# Nanobody substitutions at the surface of a Nonomuraea SH3 domain-containing protein

An arginine projects from one strand of the target, an SH3 domain-containing protein from Nonomuraea, placing a positive charge in a site that also holds small nonpolar residues and acidic loops.

Target sequence: MHVRQSAVTGLLACAALGGLLTAPPAGALQMHDFTVDGVAIRSEPRAGAAPNGLGNPGDGFEPNRSAEHELYRCDERFDSTLWYHGRNATTGVVGWVPACHLIDPD

Starting nanobody: QVQLQESGGGLVQPGGSLRLSCAASGFTFSSEDMYWVRQAPEKGLEWVSTINADGSSTYYADSVKGRFTVSRDNAKNTLYLQMNSLKPEDAAQYYCAKDYTSGGYDGPLYRGQGTQVTVSS

A model of the two together, with the target as the first chain:
Amino acid sequence: MHVRQSAVTGLLACAALGGLLTAPPAGALQMHDFTVDGVAIRSEPRAGAAPNGLGNPGDGFEPNRSAEHELYRCDERFDSTLWYHGRNATTGVVGWVPACHLIDPD
Amino acid sequence: QVQLQESGGGLVQPGGSLRLSCAASGFTFSSEDMYWVRQAPEKGLEWVSTINADGSSTYYADSVKGRFTVSRDNAKNTLYLQMNSLKPEDAAQYYCAKDYTSGGYDGPLYRGQGTQVTVSS
């Protein structure tokens, strides 16, 4: 059995006659970023779960869901039971990150 | 005080092998999952491998699967990384690491000072 993949038509029609830059759409993506180097992107939303990879500042993190799970204590003042599942926008690594290791988008 | 001291890095030709060691002290080594991470020039930290506390489960980044083997000797408080079939893209500073739980907070991974691996013909 052959599986045929149709051509992906995700082509953005940016050929704007009129030549002006358009503003990004309202409600821009929920891109987050990592607060420190070496944030584990974990297979399960708990401290000590095996990492699938790491996140570093500048990588970006694209969350696709969130949930309350095991407490994670990012530092002396901040902790979180909120975890995001998502993807490292630079490396493609998928997994869970505690909210206190992420910077919200503006 | 937690200490992680990496050694065994050096210069090797493509296709060669190296074995890295990490001497651990200041914590109960046999109770901790351990990690290898690496950093190439102008890049962020990259996860390489994980081994659980008793050594029964190992995990690898796709880029190193089949070439690298992580192991530990809990009687000697030592973590190892056997690196075979080395490629130029494996050149990096290699660190052993653990989850940071000291002082009641988890933080990012705690790592040693690292050991340099250079791969060149």

All structures and changes in binding described here are computed, and none is measured at the bench. Residues are numbered sequentially along each chain, not by an antibody scheme. Every substitution is made in the template, meaning the best nanobody so far.

## Asp99→Gln

Asp99, in the nanobody's CDR3 loop, forms a salt bridge with target Arg42. What happens when it becomes glutamine?

Prediction: The substitution is damaging, and the mutant has no reliable placement on the target. Glutamine can form hydrogen bonds but is neutral, so the lost attraction to Arg42 is the likely cause.

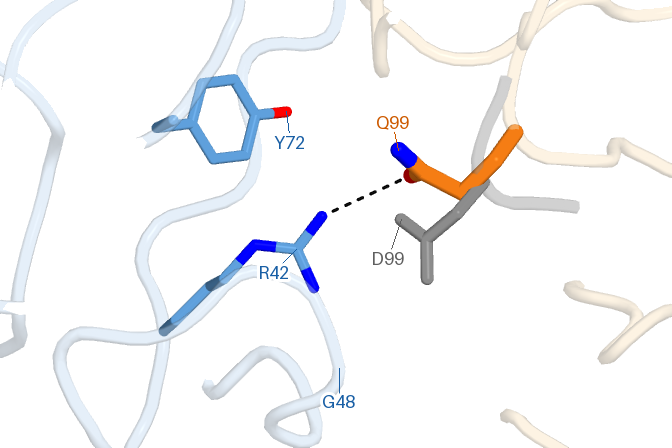
Asp99→Gln is shown with target Arg42, Gly48 and Tyr72, with the old side chain gray, the new one orange and the target's residues blue. Here and below, any dashes link polar atoms that lie close in one sampled model; the text follows the consensus of the predictions, so the two can differ.

## Tyr35→Arg, Asp106→Pro and Pro108→Ala

Tyr35 in CDR1 rests on target Pro51. In CDR3, Asp106 lies against target Tyr72 and Arg73 and hydrogen-bonds to the latter's backbone, while Pro108 touches target Val36. How do arginine, proline and alanine fare in their places?

Prediction: Together they are damaging, and the binding geometry becomes uncertain. Proline lacks a backbone NH and arginine brings charge to a nonpolar contact, but no one substitution can be blamed.

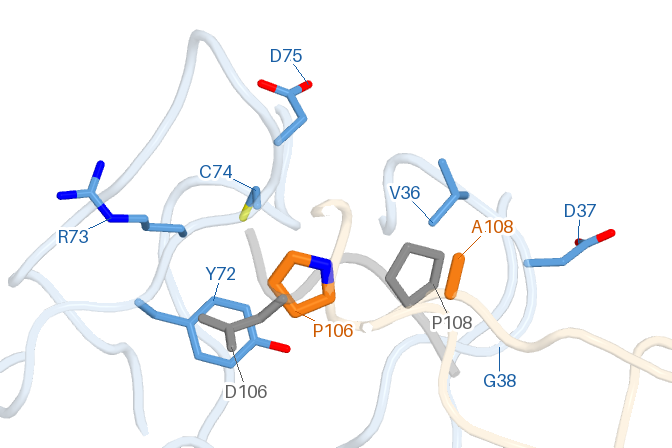
Asp106→Pro and Pro108→Ala appear with target Val36 to Gly38 and Tyr72 to Asp75.

## Asp106→Phe

Asp106 uses both its side chain and its backbone to bond with the backbone of target Arg73. What if it alone changes, to phenylalanine?

Prediction: This is damaging, and no dependable complex emerges. The ring cannot replace aspartate's side-chain hydrogen bond, which may help hold CDR3 in this arrangement.

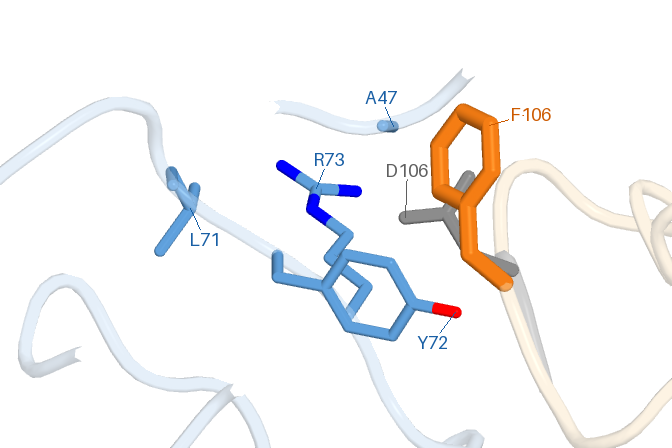
Asp106→Phe is drawn beside target Ala47, Leu71, Tyr72 and Arg73.

## Pro108→Met

Pro108 sits against target Val36. How does a longer, flexible methionine compare?

Prediction: Methionine is damaging and leaves the nanobody's position unresolved. Although nonpolar like valine, it may be too long for the space.

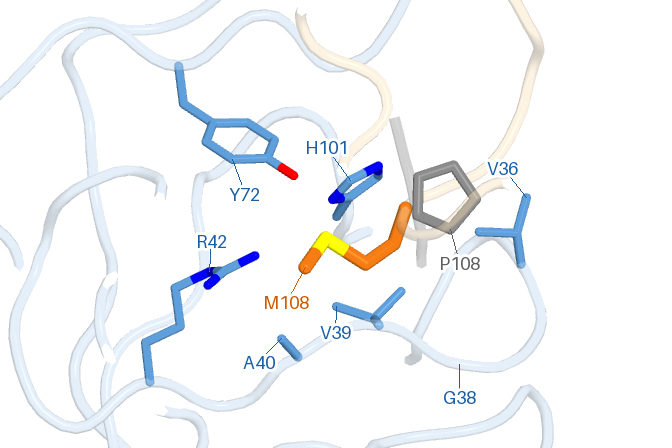
Pro108→Met is shown among target residues including Val36, Val39 and His101.

## Pro108→His

What if histidine takes over the same contact between Pro108 and target Val36?

Prediction: The effect is damaging, with no trustworthy contacts to examine. A bulky, polar ring is plausibly a poor fit beside the valine.

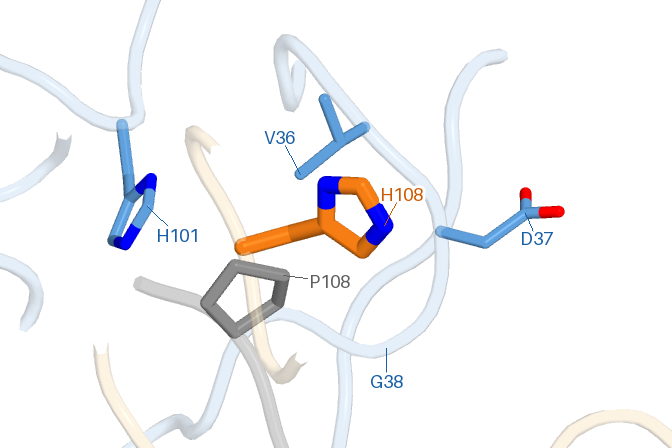
Pro108→His appears with target Val36, Asp37, Gly38 and His101.

## Thr101→Gln, Gly107→Ser and Pro108→Ala

In CDR3, Thr101 has no consistent partner, the Gly107 backbone hydrogen-bonds to target Tyr72, Arg73 and Cys74, and Pro108 meets target Val36. What comes of changing them to glutamine, serine and alanine?

Prediction: The combination is highly advantageous and becomes the template. The nanobody shifts on the target. Ser107 hydrogen-bonds to the side chain and backbone of target Asp37, while Ala108 pairs backbone to backbone with that aspartate and touches target Val39. Gln101 lies against target Tyr72 and Arg73, as Asp106 gives up its Tyr72 contact and its bonds to Arg73. Nanobody Tyr105 and Leu109 gain contacts with target Arg77 and Gly38, respectively.

Serine adds a hydroxyl and replacing proline frees a backbone NH, which together may let CDR3 fasten onto the Asp37 loop. The credit cannot be divided among the three substitutions.

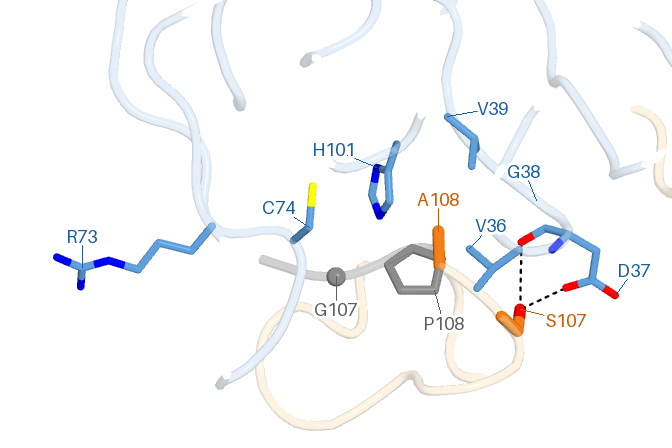
Pro108→Ala and Gly107→Ser are shown with target Val36 to Val39, Arg73, Cys74 and His101.

## Ala108→Trp

Ala108 now bonds to the backbone of target Asp37 and touches target Val39. What does tryptophan do here?

Prediction: It is severely damaging, and the mutant finds no convincing fit. Where two backbones approach so closely, there is probably little room for an indole ring.

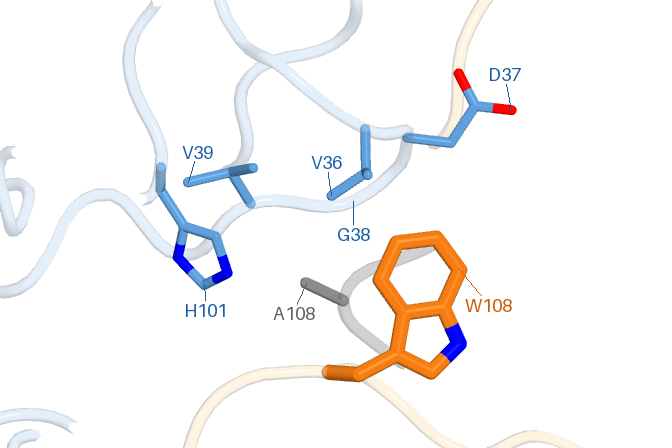
Ala108→Trp is drawn with target Val36 to Val39 and His101.

## Gln101→Gly

Gln101 leans on target Tyr72 and Arg73. What follows when glycine removes its side chain?

Prediction: The loss is tolerated, with no clear gain, so the template keeps glutamine. Gly101 only grazes Arg73, suggesting that the glutamine's contacts contribute little.

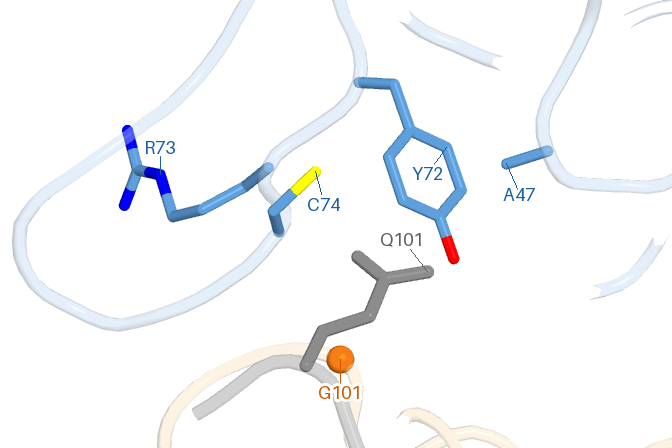
Gln101→Gly appears beside target Ala47, Tyr72, Arg73 and Cys74.

## Asp99→Glu

Asp99 pairs with target Arg42. How does glutamate, the same charge on a longer side chain, compare?

Prediction: Glutamate is advantageous and is carried forward. The salt bridge persists, while nanobody Gln101 loses contact with target Tyr72. The extra methylene may let the charges meet more comfortably, though the contacts alone do not explain the gain.

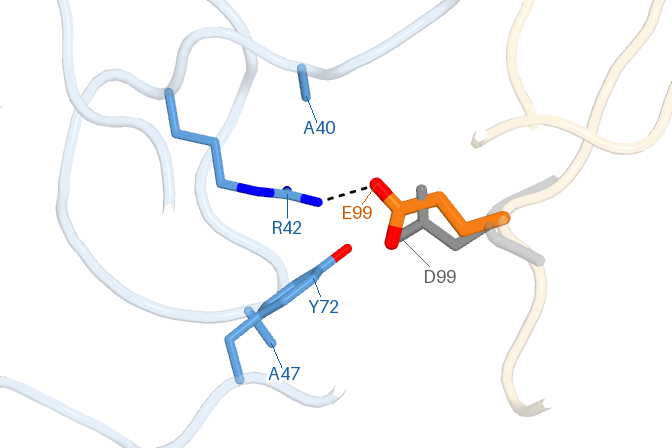
Asp99→Glu is shown with target Ala40, Arg42, Ala47 and Tyr72.

## Thr50→Pro

Thr50 in CDR2 only brushes target Pro51. What happens with proline in its place?

Prediction: The substitution is severely damaging. Pro50 makes fuller contact with Pro51, but the nanobody framework loses two links to target Asp37: a Leu45 contact and an Arg111 salt bridge. Proline may distort its own strand and so disturb distant parts of the interface.

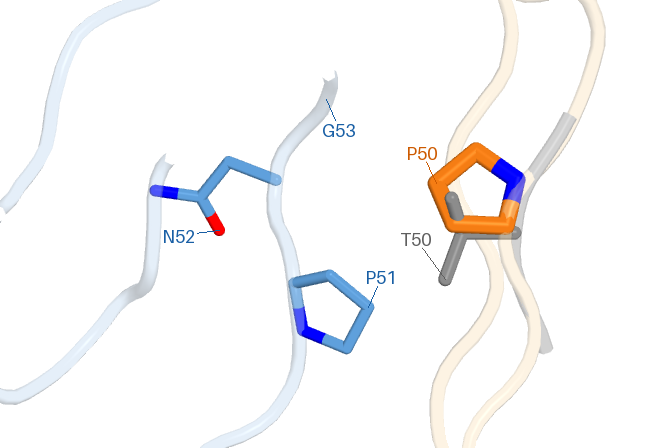
Thr50→Pro is drawn with target Pro51, Asn52 and Gly53, with the old nanobody overlaid on the new pose.

## Glu99→Asp, Ser102→Tyr and Asp106→Tyr

Glu99 pairs with target Arg42, Ser102 touches target Glu76, and Asp106 skims target Val36 and Asp37. What results from aspartate at the first position and tyrosine at the other two?

Prediction: This set is very damaging. Asp99 keeps the salt bridge, Tyr102 has no stable partner, and Tyr106 meets target Asp75. Nanobody Leu45 gains target Gly38, but Ser107 and Ala108 lose their hydrogen bonds to target Asp37. That loss probably adds to the cost of shortening residue 99.

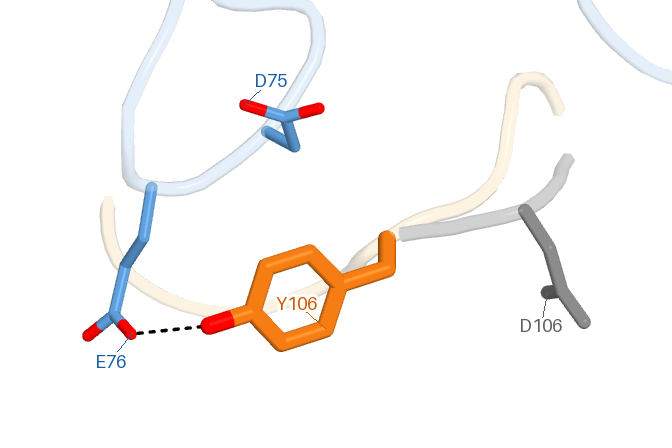
Asp106→Tyr appears with target Asp75 and Glu76, with the old nanobody superimposed on the new pose.

## Gly103→Asn

Gly103 in CDR3 lightly touches target Asp75 and Glu76. What difference does asparagine make?

Prediction: Asparagine is tolerated, and the template stays unchanged. The contacts remain just as faint, so the side chain seems to have room but no useful partner.

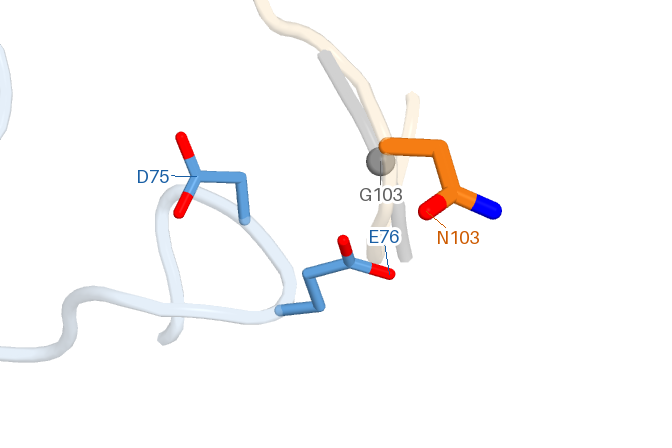
Gly103→Asn is shown beside target Asp75 and Glu76.

## Thr50→Asp, Glu99→Arg and Gly104→Asn

Thr50 brushes target Pro51, Glu99 pairs with target Arg42, and Gly104 grazes target Val36 and Asp75. How does a mutant with aspartate, arginine and asparagine at these positions fare?

Prediction: The trio is severely damaging and yields no credible docking. Repulsion between the new arginine and target Arg42 is a likely contributor, although the other substitutions may also matter.

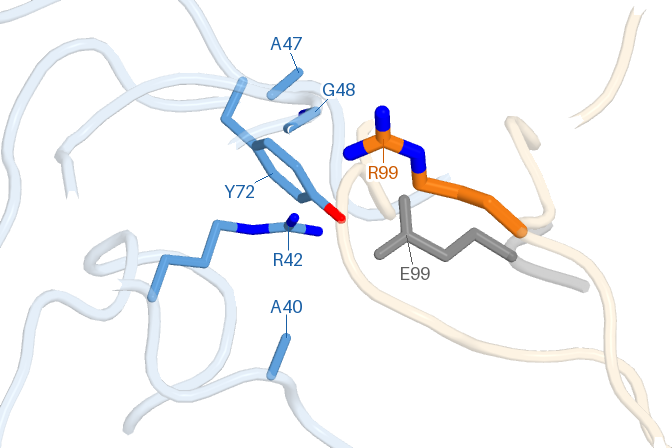
Glu99→Arg is overlaid on the template's pose, near target residues including Ala40, Arg42 and Tyr72.

## Gly104→Asp, Asp106→Thr and Ala108→Gly

Gly104 skims target Val36 and Asp75, and Asp106 skims target Val36 and Asp37. Ala108 bonds to that Asp37 and touches target Val39. What if they become aspartate, threonine and glycine?

Prediction: The result is strongly damaging, with no well-defined complex. Glycine could loosen the backbone pairing, and Asp104 could repel target Asp75, but these effects cannot be separated.

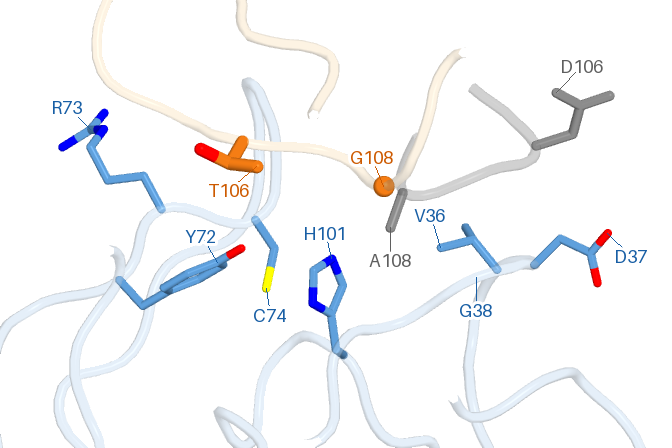
Ala108→Gly and Asp106→Thr are drawn with target Val36 to Gly38, Tyr72 to Cys74 and His101.

## Tyr59→Leu, Glu99→Tyr and Ala108→Asn

Tyr59 in CDR2 rests on target Ala50, Glu99 pairs with target Arg42, and Ala108 engages target Asp37 and Val39. What do leucine, tyrosine and asparagine do in their places?

Prediction: They are highly damaging as a group, and the nanobody moves. Leu59 scarcely reaches Ala50. Tyr99 touches target Ala40 and bonds to the target's Gly38 backbone, while Asn108 touches target Val36 and bonds to target His101. These contacts apparently cannot repay the loss of the salt bridge, CDR3's hydrogen bonds to Asp37, and the contact of nanobody Leu109 with Gly38.

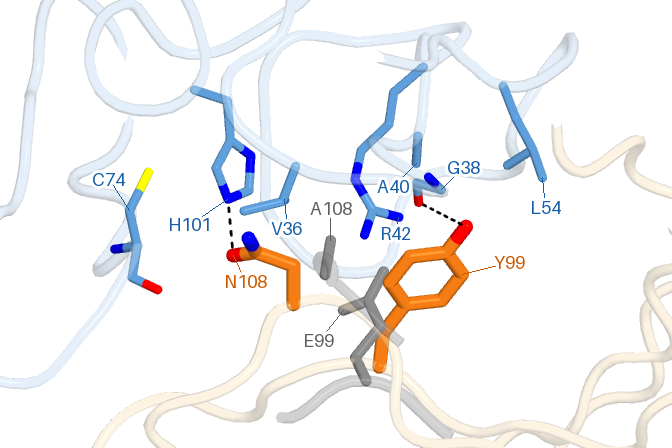
Glu99→Tyr and Ala108→Asn appear among target residues including Val36, Gly38, Ala40, Arg42 and His101.

## Asp106→Asn

Asp106 makes only glancing contact with target Val36 and Asp37. What happens with its neutral counterpart, asparagine?

Prediction: The exchange is damaging. Asn106 makes the same faint contacts, which leaves the result unexplained.

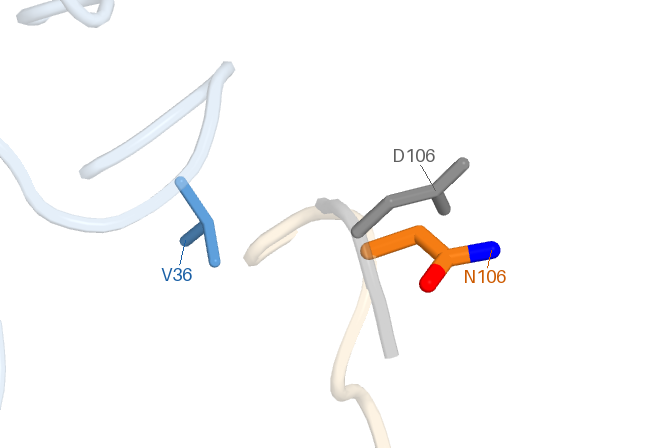
Asp106→Asn is shown next to target Val36.

## Glu99→Gln

Glu99 holds the salt bridge to target Arg42. How does glutamine, of nearly identical shape, compare?

Prediction: Glutamine is severely damaging, and the mutant cannot be placed with any certainty. With length preserved, the missing negative charge is the most likely reason.

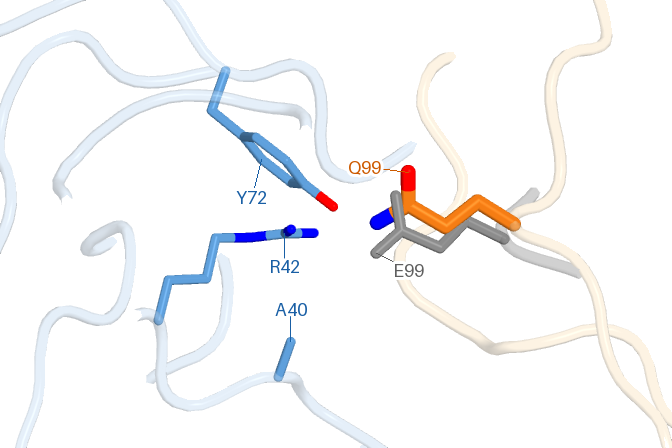
Glu99→Gln is superimposed on the template's pose, with target Ala40, Arg42 and Tyr72.

## Tyr35→Trp

Tyr35 lies against target Pro51. What is the effect of tryptophan's larger ring?

Prediction: It is advantageous, and this mutant becomes the template. Trp35 spans target Pro51 and Ala40, nanobody Thr50 settles against Pro51, and Glu99 adds a hydrogen bond to target Tyr72. The broader ring probably covers this nonpolar patch more completely.

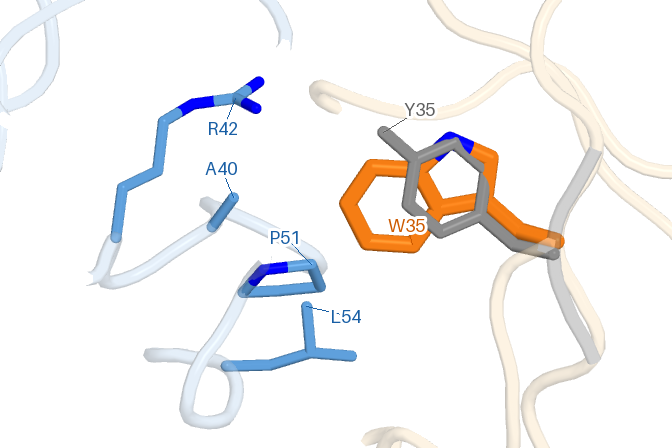
Tyr35→Trp is drawn with target Ala40, Arg42, Pro51 and Leu54.

## Gly103→His

In this template, the Gly103 backbone hydrogen-bonds to target Glu76. What does histidine change?

Prediction: Histidine is tolerated but brings no clear benefit, so glycine stays. His103 keeps the bond and touches target Asp75 and Arg77. Nanobody Gln101 gains target Cys74, and Asp106 gains a backbone bond to target Asp37. However, nanobody Tyr105 loses its contacts with Asp75 and Arg77 and its bond to Glu76, so gains and losses may cancel.

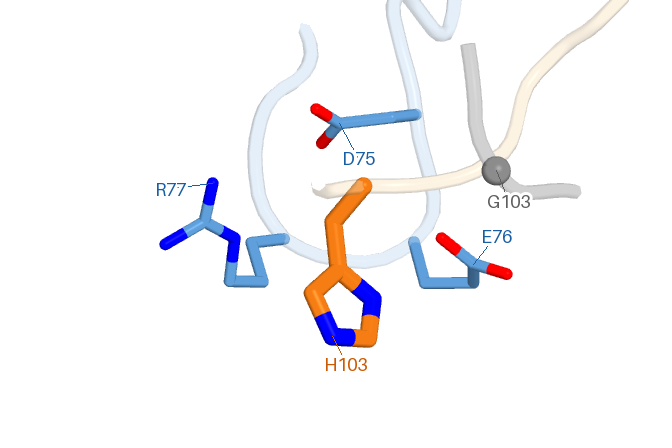
Gly103→His appears with target Asp75, Glu76 and Arg77, with the old nanobody overlaid on the new pose.

## The resulting nanobody

The best design carries Tyr35→Trp, Asp99→Glu, Thr101→Gln, Gly107→Ser and Pro108→Ala. Together these are predicted to be highly advantageous relative to the start, and the interface is modelled with confidence.

Final sequence: QVQLQESGGGLVQPGGSLRLSCAASGFTFSSEDMWWVRQAPEKGLEWVSTINADGSSTYYADSVKGRFTVSRDNAKNTLYLQMNSLKPEDAAQYYCAKEYQSGGYDSALYRGQGTQVTVSS

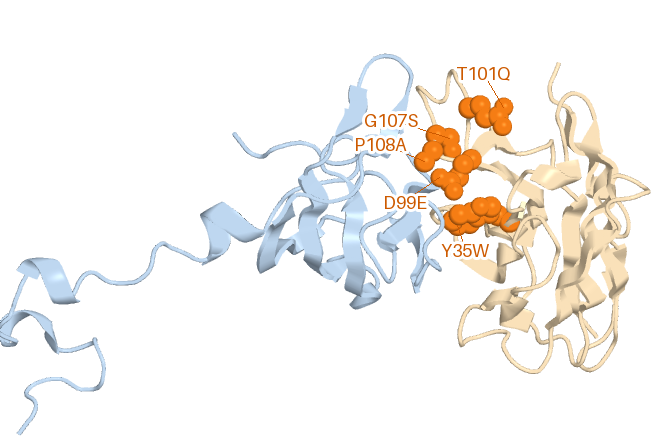
The whole final complex is shown with the target pale blue, the nanobody pale orange and the side chains that differ from the start as orange spheres.

## What does this target want from a binder?

The predictions favor an acid at nanobody position 99, preferably glutamate, facing target Arg42. They also favor a hold on target Asp37 through the nanobody's Ser107, the backbone of a small Ala108, and Arg111.

Aromatic side chains suit the target's stretch from Ala50 to Leu54, which is covered by nanobody Trp35, Trp47 and Tyr59, while Tyr105 lies along target Asp75 to Arg77. Of these four positions, only 35 is tested alone, and there tryptophan is preferred to tyrosine. Positions 101 and 103 appear more forgiving.

The predictions disfavor a neutral or positive residue at 99, bulk at 108, proline at 50 and replacement of Asp106. New contacts are unlikely to help if they cost the binder its links to target Asp37 or Arg42.